A nanobody against a BUT2 C-terminal domain protein from Colletotrichum

Asp85 is the residue that gives this site its character. It sits in a strand of the target, a But2 C-terminal domain-containing protein from the fungus Colletotrichum, and its negative charge lies among greasy neighbours such as the target's Pro83, Ile84, Ala157 and Phe158. Two more target acids, Asp42 and Asp119, lie in nearby loops, and Val56 offers a separate greasy patch.

The target sequence is: MQLTNILIAALAAAASAAARTTPSARRFAAPNPNCRIVPASDINFGVADLASGTVVTKVLTFPVGSASAGSCQLIGAFAEGFPIDQGGGDLARLDVRALGGPAPGSLVGSFGPLKVAGDAVVEDTVQFINSFQCAESLSFEFAVANDAGVDEDINVAFTASHLGGFFVLVGDQCE

The binder is a nanobody, a single antibody domain that reaches its target mainly through three loops, CDR1, CDR2 and CDR3. Residues are numbered sequentially along each chain.

The starting binder is: DVQLQASGGGSVQAGGSLRLSCVASQNLSSDVAMGWYRQVPGSQRERVALIFDEYTIYAGSVEGRFTISRDNAKNSIYLQMNNLKPEDSAVYYCRAIAGESYWGQGTQVTVSS

Structure prediction before any mutation:
């Protein structure tokens, strides 16, 4: 319910397509002016849990800033059409662990699996992961969830942009 | 606006080798995911290999026979295909996932028995 106010601003490229311009694609925007969206400092994302035994995790750091107070929320937001490589289908659920902030070392939530067809997300997705006290910098480790007994190649890989990625929402009014 | 140029396809006998190349029009950092995909007429395109950072992922049908690699100085990825089988015949495409999905033009690989 809190995330229903996250605006996915799709510029009307179809309505302006008569002008044959290439306007910005849809983007995620904060739900109101008192809510700030902070992307991760590293835009490249790749995690894997392979049948070979290879495990790849990813740490994302969010530079929230020193003037921040109140609550922070971690979300994943991905627009329809966002380019992604997700292997393993329904097994591509991610576990998220805090590395800093108020609950270091703990599992703070999960994300996905995304609905992907071929090479892209197939529907707009905004998923709340957790909320916590803001800090100047917040870091989380993302990993393919450790599900029992399945030796499958599972991966999620993408480059984050205003059209998709993980974000921290900063502010008491982000609902 | 990344342009990808794929090359290196051709005809070979079963058991032979080919090396595919894909050159990007601009530098892409090593942690941008790039890969090779193939398509047989009437079928869906399938992932053959993926590379991001130092990690590689292969389709089970090609593991042990194909090797994906990246040369950042040349803005290129490669697919070394050894011990080719007739089932490997397809159009091969390279892809970069860099904010948008960029595809090269296909290069045909044909393996005769």
């Amino acid at each position: 319910m809190q995330l229903t106010n996250i605006l996915i601003a799709a510029l009307a490229a179809a309505a302006s397509a008569a002008a044959r311009t290439t306007p910005s694609a849809r983007r995620f925007a904060a739900p109101n002016p008192n809510c700030r969206i902070v992307p991760a400092s590293d835009i490249n994302f790749g995690v894997a849990d392979l049948a070979s035994g290879t495990v790849v995790t990813k740490v994302l750091t969010f530079p929230v800033g020193s003037a921040s107070a109140g609550s922070c929320q971690l979300i994943g937001a991905f627009a329809e059409g966002f380019p992604i490589d997700q292997g393993g289908g329904d097994l591509a659920r991610l576990d998220v662990r805090a590395l800093g902030g108020p609950a270091p070392g703990s599992l703070v939530g999960s994300f996905g699996p995304l609905k992907v067809a071929g090479d892209a997300v197939v529907e707009d997705t905004v998923q709340f992961i957790n909320s916590f006290q803001c800090a100047e910098s917040l870091s989380f480790e993302f990993a393919v969830a450790n599900d029992a007994g399945v030796d499958e190649d599972i991966n999620v890989a993408f480059t984050a942009s205003h059209l998709g990625g993980f974000f921290v929402l900063v502010g008491d009014q982000c609902e | 606006d990344v342009q990808l140029q794929a090359s290196g396809g051709g005809s070979v006998q079963a058991g032979g080798s080919l090396r595919l190349s894909c050159v990007a029009s601009q530098n892409l950092s090593s942690d941008v995911a790039m890969g090779w995909y193939r398509q047989v007429p009437g079928s869906q395109r399938e992932r053959v290999a993926l590379i991001f950072d130092e990690y590689t992922i292969y389709a089970g049908s090609v593991e042990g026979r194909f090797t994906i690699s990246r040369d950042n100085a040349k803005n290129s990825i490669y697919l070394q295909m050894n011990n080719l089988k007739p089932e490997d015949s397809a159009v091969y495409y390279c892809r970069a996932i860099a904010g948008e999905s960029y595809w090269g033009q296909g290069t045909q690989v044909t393996v005769s028995s």

In the starting model, the binder's Arg47 and Arg95 both form salt bridges with the target's Asp85, Tyr37 hydrogen-bonds to it, and Leu50 and Ile97 pack against it. Structures and binding effects alike are computed here, not measured, so each effect is a prediction. Mutations are tried in turn on the running best, which at first is the starting binder.

The first step is I97T, in CDR3. The binder with I97T is predicted to underperform the running best, which stays as it was. Ile97 packs on the target's Pro83 and Asp85, and its backbone hydrogen-bonds to Thr159. With Thr97 the model settles on no reliable placement for the residue. Threonine is smaller and more polar than isoleucine, which probably suits this greasy contact less well.

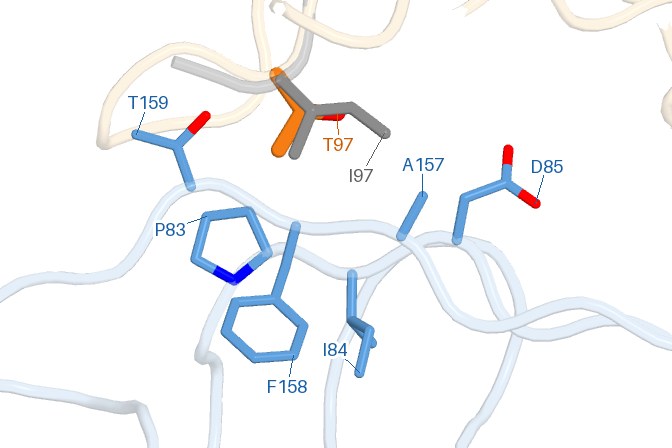
I97T in close-up, with the old side chain in gray, the new one in orange and the target's Pro83, Ile84, Asp85, Ala157, Phe158 and Thr159 in blue. Each close-up shows one of several predicted models, with close polar atoms joined by dashes; only those that persist from model to model count as bonds in the text.

The next step pairs D31F in CDR1 with Y55L in CDR2. Together they leave the binder's predicted hold on the target looser than the running best's, and they are dropped. Asp31 hydrogen-bonds to the target's Asn44, though it also sits near the like charge of Asp42; Tyr55 packs on Val56. Neither replacement is placed with confidence. The loss of a polar partner for Asn44 may contribute, but the pair cannot be separated.

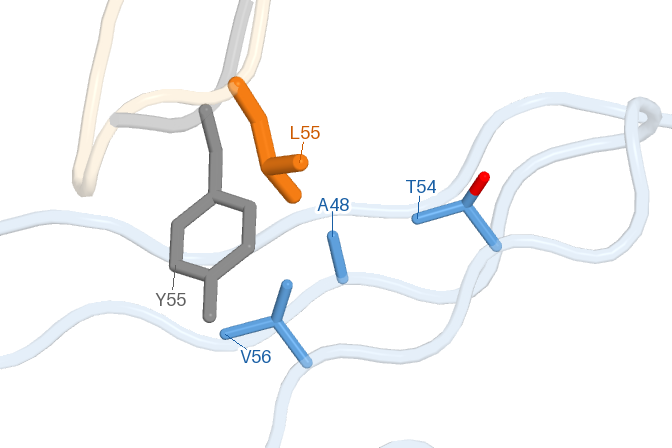
Y55L in close-up, with the target's Ala48, Thr54 and Val56.

D31Y in CDR1 and L50K in CDR2 come next. Computed against the running best, the pair is negative for binding, and the running best is kept. Asp31 again gives up its place beside Asn44, while the binder's Leu50 had packed on Asp85. A lysine might be expected to welcome that acid, yet neither new side chain finds a dependable position, and the contacts do not explain why.

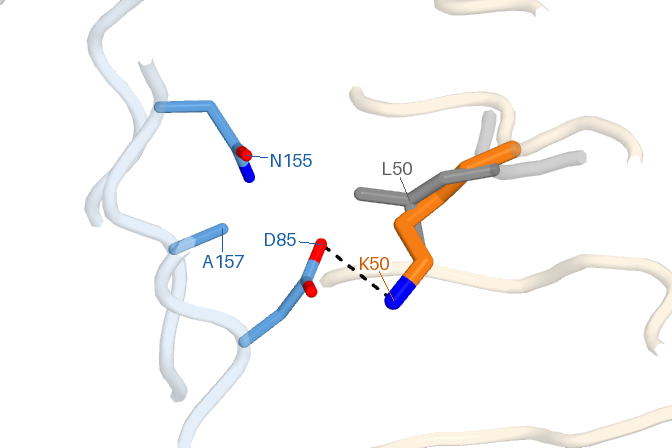
L50K in close-up, with the target's Asp85, Asn155 and Ala157.

Now T56Y in CDR2 is combined with A98P in CDR3. The predicted effect of the pair on binding is strongly unfavorable, and neither mutation is carried forward. Before the change, both residues make only slight contact, Thr56 with the target's Leu50 and Ala98 with Thr159. The model is unsure of both replacements. Tyrosine is much bulkier than threonine and proline stiffens a backbone, so either could disturb its loop.

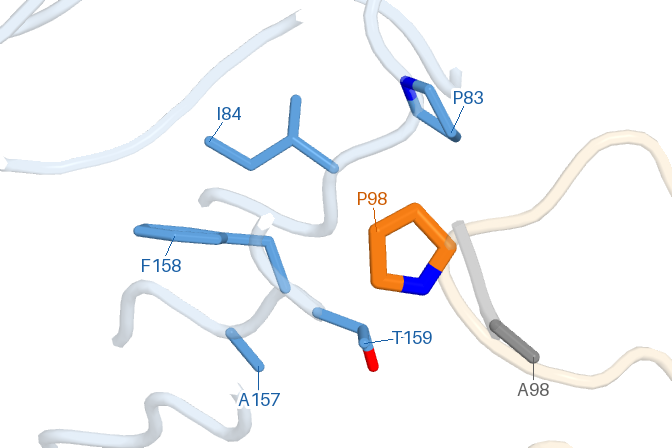
A98P in close-up, laid onto the earlier design's pose, with the target's Pro83, Ile84, Ala157, Phe158 and Thr159.

Y58T in CDR2 and I97V in CDR3 are the next pair. The binder with both is predicted to match the running best, which is retained. Residue 58 grazes the target's Asp153 before and after. Val97 still packs on Pro83, exchanges Asp85 for Ile84, and keeps its backbone hydrogen bond to Thr159. Valine is slightly smaller than isoleucine but just as greasy, which likely explains why so little changes.

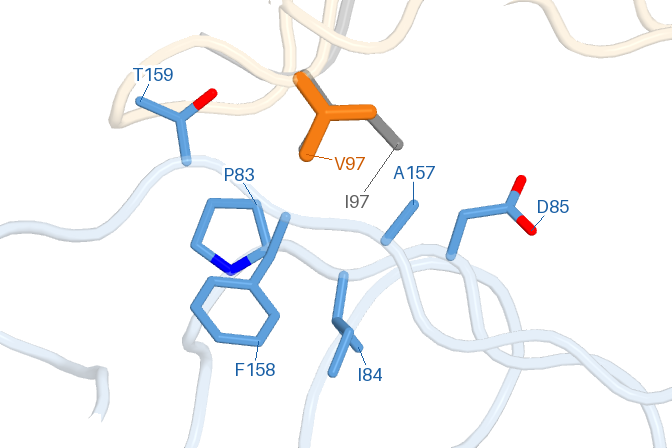
I97V in close-up, with the target's Pro83, Ile84, Asp85, Ala157, Phe158 and Thr159.

The following step changes two CDR2 residues, F52L and I57L. Its predicted hold on the target is looser than that of the running best, which remains in place. Phe52 packs on the target's Gly46, and Ile57 on Leu50 and Asn155. Neither leucine is positioned reliably. Trading the flat ring of Phe52 for a smaller side chain may cost contact, though the share owed to each mutation is unknown.

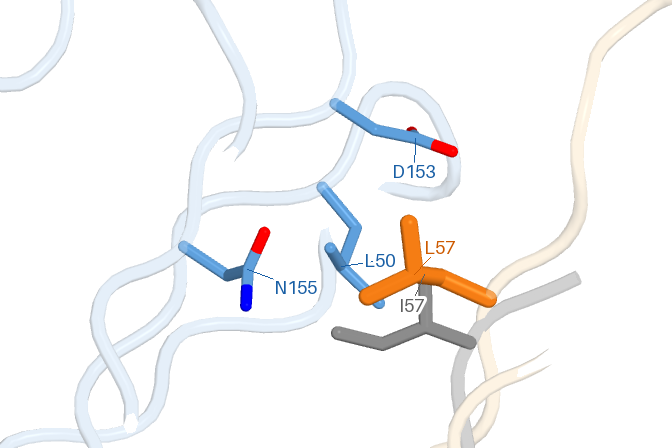
I57L in close-up, with the target's Leu50, Asp153 and Asn155.

L50D in CDR2 is then joined by E100D in CDR3. Computed against the running best, the pair is strongly negative for binding, and it is not kept. The binder's Leu50 packs on the target's Asp85, while Glu100 only brushes Pro83. Neither new residue has a trustworthy position. Asp50 would bring a negative charge towards Asp85, and repulsion between them is a plausible part of the loss.

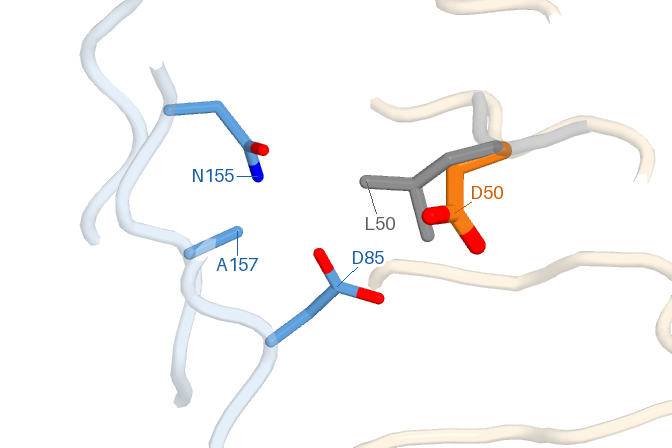
L50D in close-up, laid onto the earlier design's pose, with the target's Asp85, Asn155 and Ala157.

The next step returns to CDR3 with I97D alone. Its predicted effect on binding is strongly unfavorable, and Ile97 stays. The mutation replaces a greasy side chain that packs on the target's Pro83 and Asp85 with a charged one, and the model cannot place it securely. Like charge near Asp85 probably adds to the cost of losing the greasy contact.

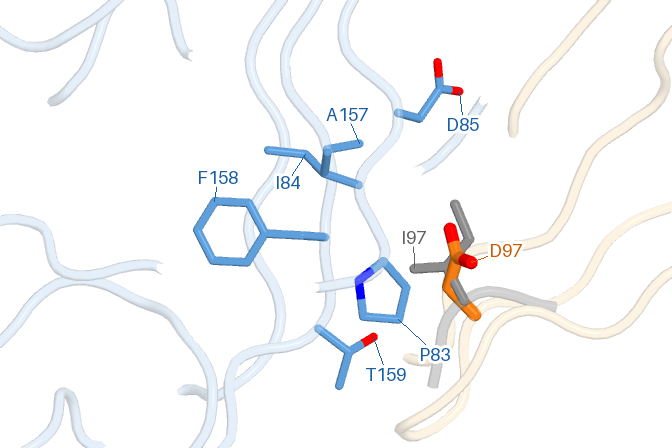
I97D in close-up, with the target's Pro83, Ile84, Asp85, Ala157, Phe158 and Thr159.

A33V in CDR1 and G99W in CDR3 follow. The binder with both is predicted to outbind the running best by a large margin, and it becomes the new running best. Ala33 merely grazes the target's Ala157; Val33 packs on Phe158, and its backbone hydrogen-bonds to Thr159. Trp99 lightly touches Pro83 and Leu163. Elsewhere, Asp31 moves its packing from Asn44 to Ile43 and loses its hydrogen bond to Asn44, and Ile97 no longer packs on Asp85. The added greasy surface likely helps, but the step does not show which mutation matters more.

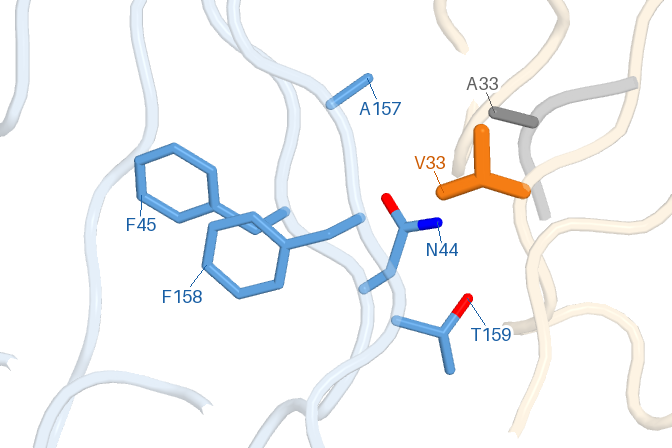
A33V in close-up, with the target's Asn44, Phe45, Ala157, Phe158 and Thr159.

On this new background, L50Y in CDR2 is paired with R95Y in CDR3. The pair leaves the predicted hold on the target much looser, and the running best stands. Arg95 uses its side chain to hydrogen-bond to the backbone of the target's Ile84 and Asp119, and it packs on Asp119; the binder's Leu50 packs on Asp85. Neither tyrosine is confidently placed. Losing a positive charge among target acids is a likely factor.

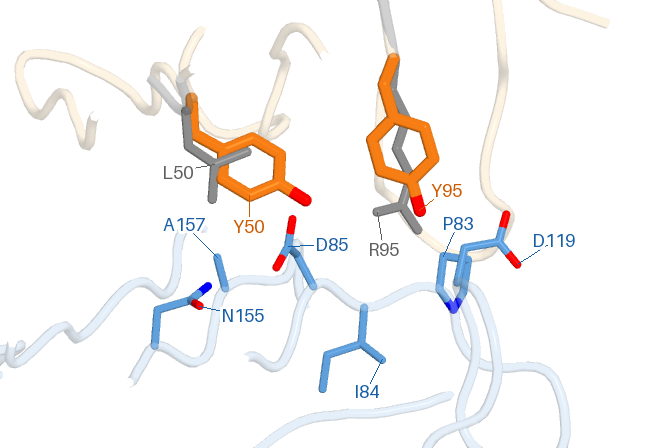
L50Y and R95Y in close-up, laid onto the earlier design's pose, with the target's Pro83, Ile84, Asp85, Asp119, Asn155 and Ala157.

Two CDR2 mutations, L50P and I57M, come next. Computed against the running best, they are strongly negative for binding, and both are discarded. The binder's Leu50 packs on the target's Asp85, and Ile57 now packs on Ala48, Leu50 and Asn155. The model has no settled position for either replacement. Proline's rigid backbone may upset the loop, though I57M could share the blame.

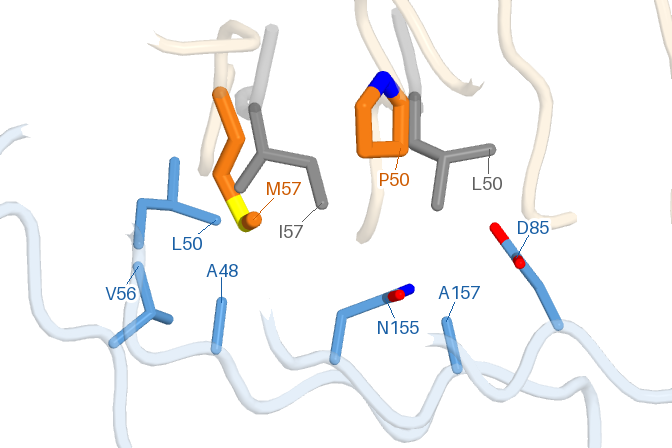
I57M and L50P in close-up, with the target's Ala48, Leu50, Val56, Asp85, Asn155 and Ala157.

R95H, in CDR3, is tried by itself. Its predicted effect on binding is strongly unfavorable, so Arg95 is kept. The arginine's hydrogen bonds to the backbone of the target's Ile84 and Asp119 are no longer supported by a confident placement. Histidine is shorter and often uncharged, so it is probably a poor substitute beside these acids.

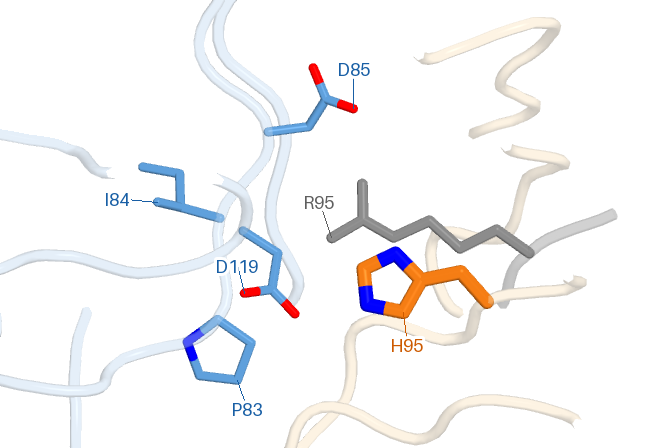
R95H in close-up, with the target's Pro83, Ile84, Asp85 and Asp119.

Y55T in CDR2 and R95Y in CDR3 are now combined. The binder with both is predicted to underperform the running best by a wide margin, and nothing is carried forward. Tyr55 packs on the target's Val56, and Arg95 holds Ile84 and Asp119 as before. Both new side chains are left without a firm position. Here an aromatic ring and a positive charge disappear together, and either loss could matter.

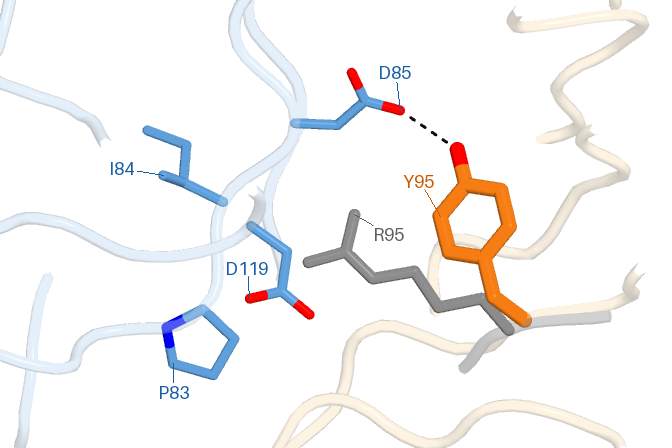
R95Y in close-up, with the target's Pro83, Ile84, Asp85 and Asp119.

The next step is L50F alone, in CDR2. It leaves the predicted hold on the target much looser, and the running best is unchanged. This time the new residue is clearly placed: Phe50 still packs on the target's Asp85 and adds Ala157. Around it, however, the binder's Phe52 and Tyr55 both lose Val56, although Ile57 gains it. The larger ring probably pushes its neighbours out of a good arrangement.

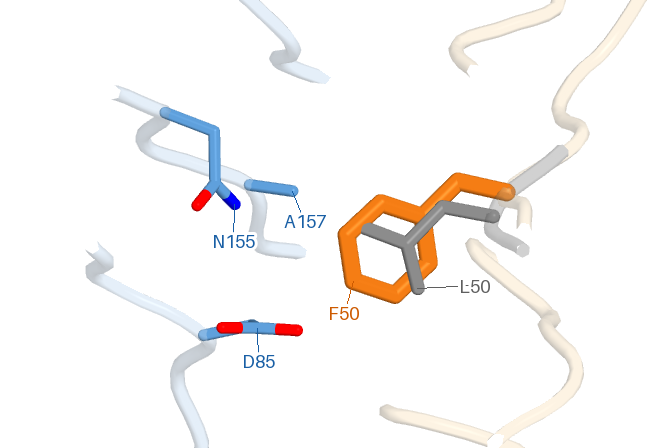
L50F in close-up, with the target's Asp85, Asn155 and Ala157.

L50F then returns with F52Y, also in CDR2. Computed against the running best, the pair is strongly negative for binding and is set aside. Phe52 packs on the target's Gly46 and Val56, but neither new residue is placed with confidence. Since L50F alone is also predicted to be far worse, it may account for much of the loss; the effect of F52Y remains unclear.

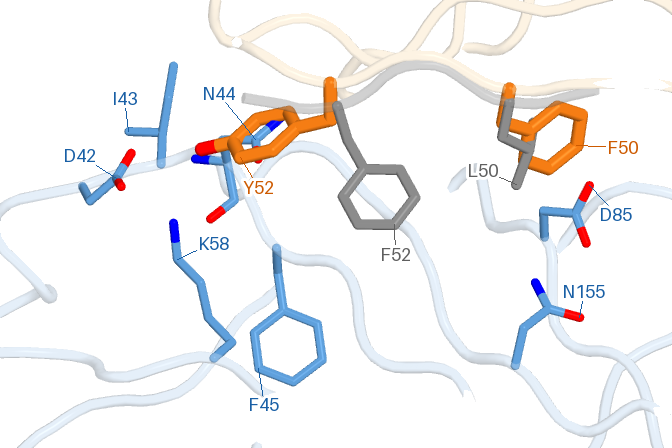
F52Y and L50F in close-up, laid onto the earlier design's pose, with the target's Asp42, Ile43, Asn44, Phe45, Lys58, Asp85 and Asn155.

Y55F, in CDR2, removes a single hydroxyl group. Its predicted effect on binding is favorable, and it joins the running best. The ring packs on the target's Val56 both before and after. The hydroxyl has no recorded partner on the target, so a plain greasy ring may simply suit valine better.

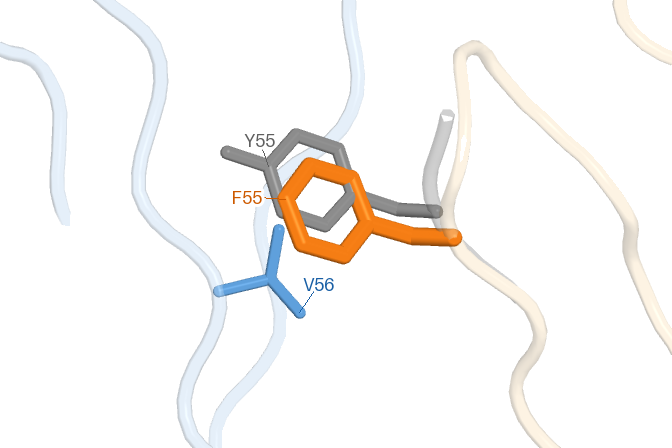
Y55F in close-up, with the target's Val56.

L28I in CDR1 and I97L in CDR3 are next. The binder with both is predicted to outbind the running best, and it takes that place. Residue 28 has no steady contact with the target in either form. Leu97 packs on Ile84 and Asp85 where Ile97 packed on Pro83 and Ile84, and its backbone keeps the hydrogen bond to Thr159. The binder's Ser101 loses a hydrogen bond to Asp119. Leucine's different shape may fit better, but the two mutations are not tested apart.

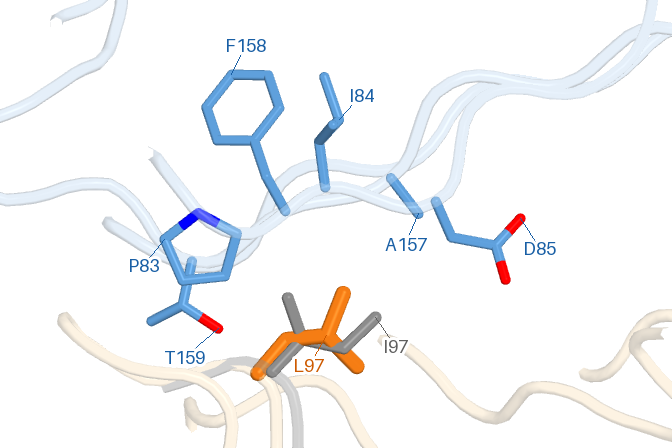
I97L in close-up, with the target's Pro83, Ile84, Asp85, Ala157, Phe158 and Thr159.

The steps end here, and this running best is the best design overall, predicted to bind far better than the starting binder. It carries L28I, A33V, Y55F, I97L and G99W.

The final binder is: DVQLQASGGGSVQAGGSLRLSCVASQNISSDVVMGWYRQVPGSQRERVALIFDEFTIYAGSVEGRFTISRDNAKNSIYLQMNNLKPEDSAVYYCRALAWESYWGQGTQVTVSS

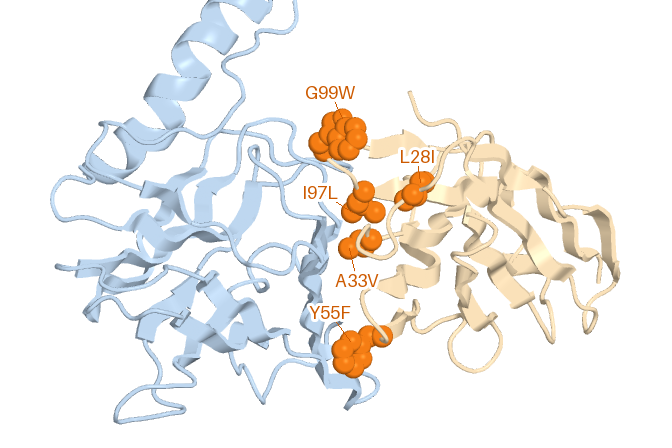
The whole final complex, with the target in pale blue, the binder in pale orange and the side chains that differ from the start as orange spheres.

What the predictions favor is a binder that answers the target's acids with positive charge and its greasy patches with well-sized greasy side chains. Arg95 should stay: histidine alone is predicted to be far worse, and tyrosine fares as badly in two pairings. Arg47, never varied, forms a salt bridge with Asp85. Position 50 favors leucine; phenylalanine alone is much worse, and lysine, aspartate, tyrosine and proline all appear in losing pairs. Position 97 wants a greasy side chain, with leucine promising, valine apparently tolerated, and threonine or aspartate best avoided. Position 55 favors a plain aromatic ring over Val56. Valine at 33 and tryptophan at 99 are worth keeping together, since their separate contributions are unknown. Asp31, Phe52 and Ile57 are safest left alone, although their replacements were tested only in combination. Above all, the predictions warn against adding negative charge near Asp85, and against assuming that a larger side chain with more contact of its own must improve the whole interface.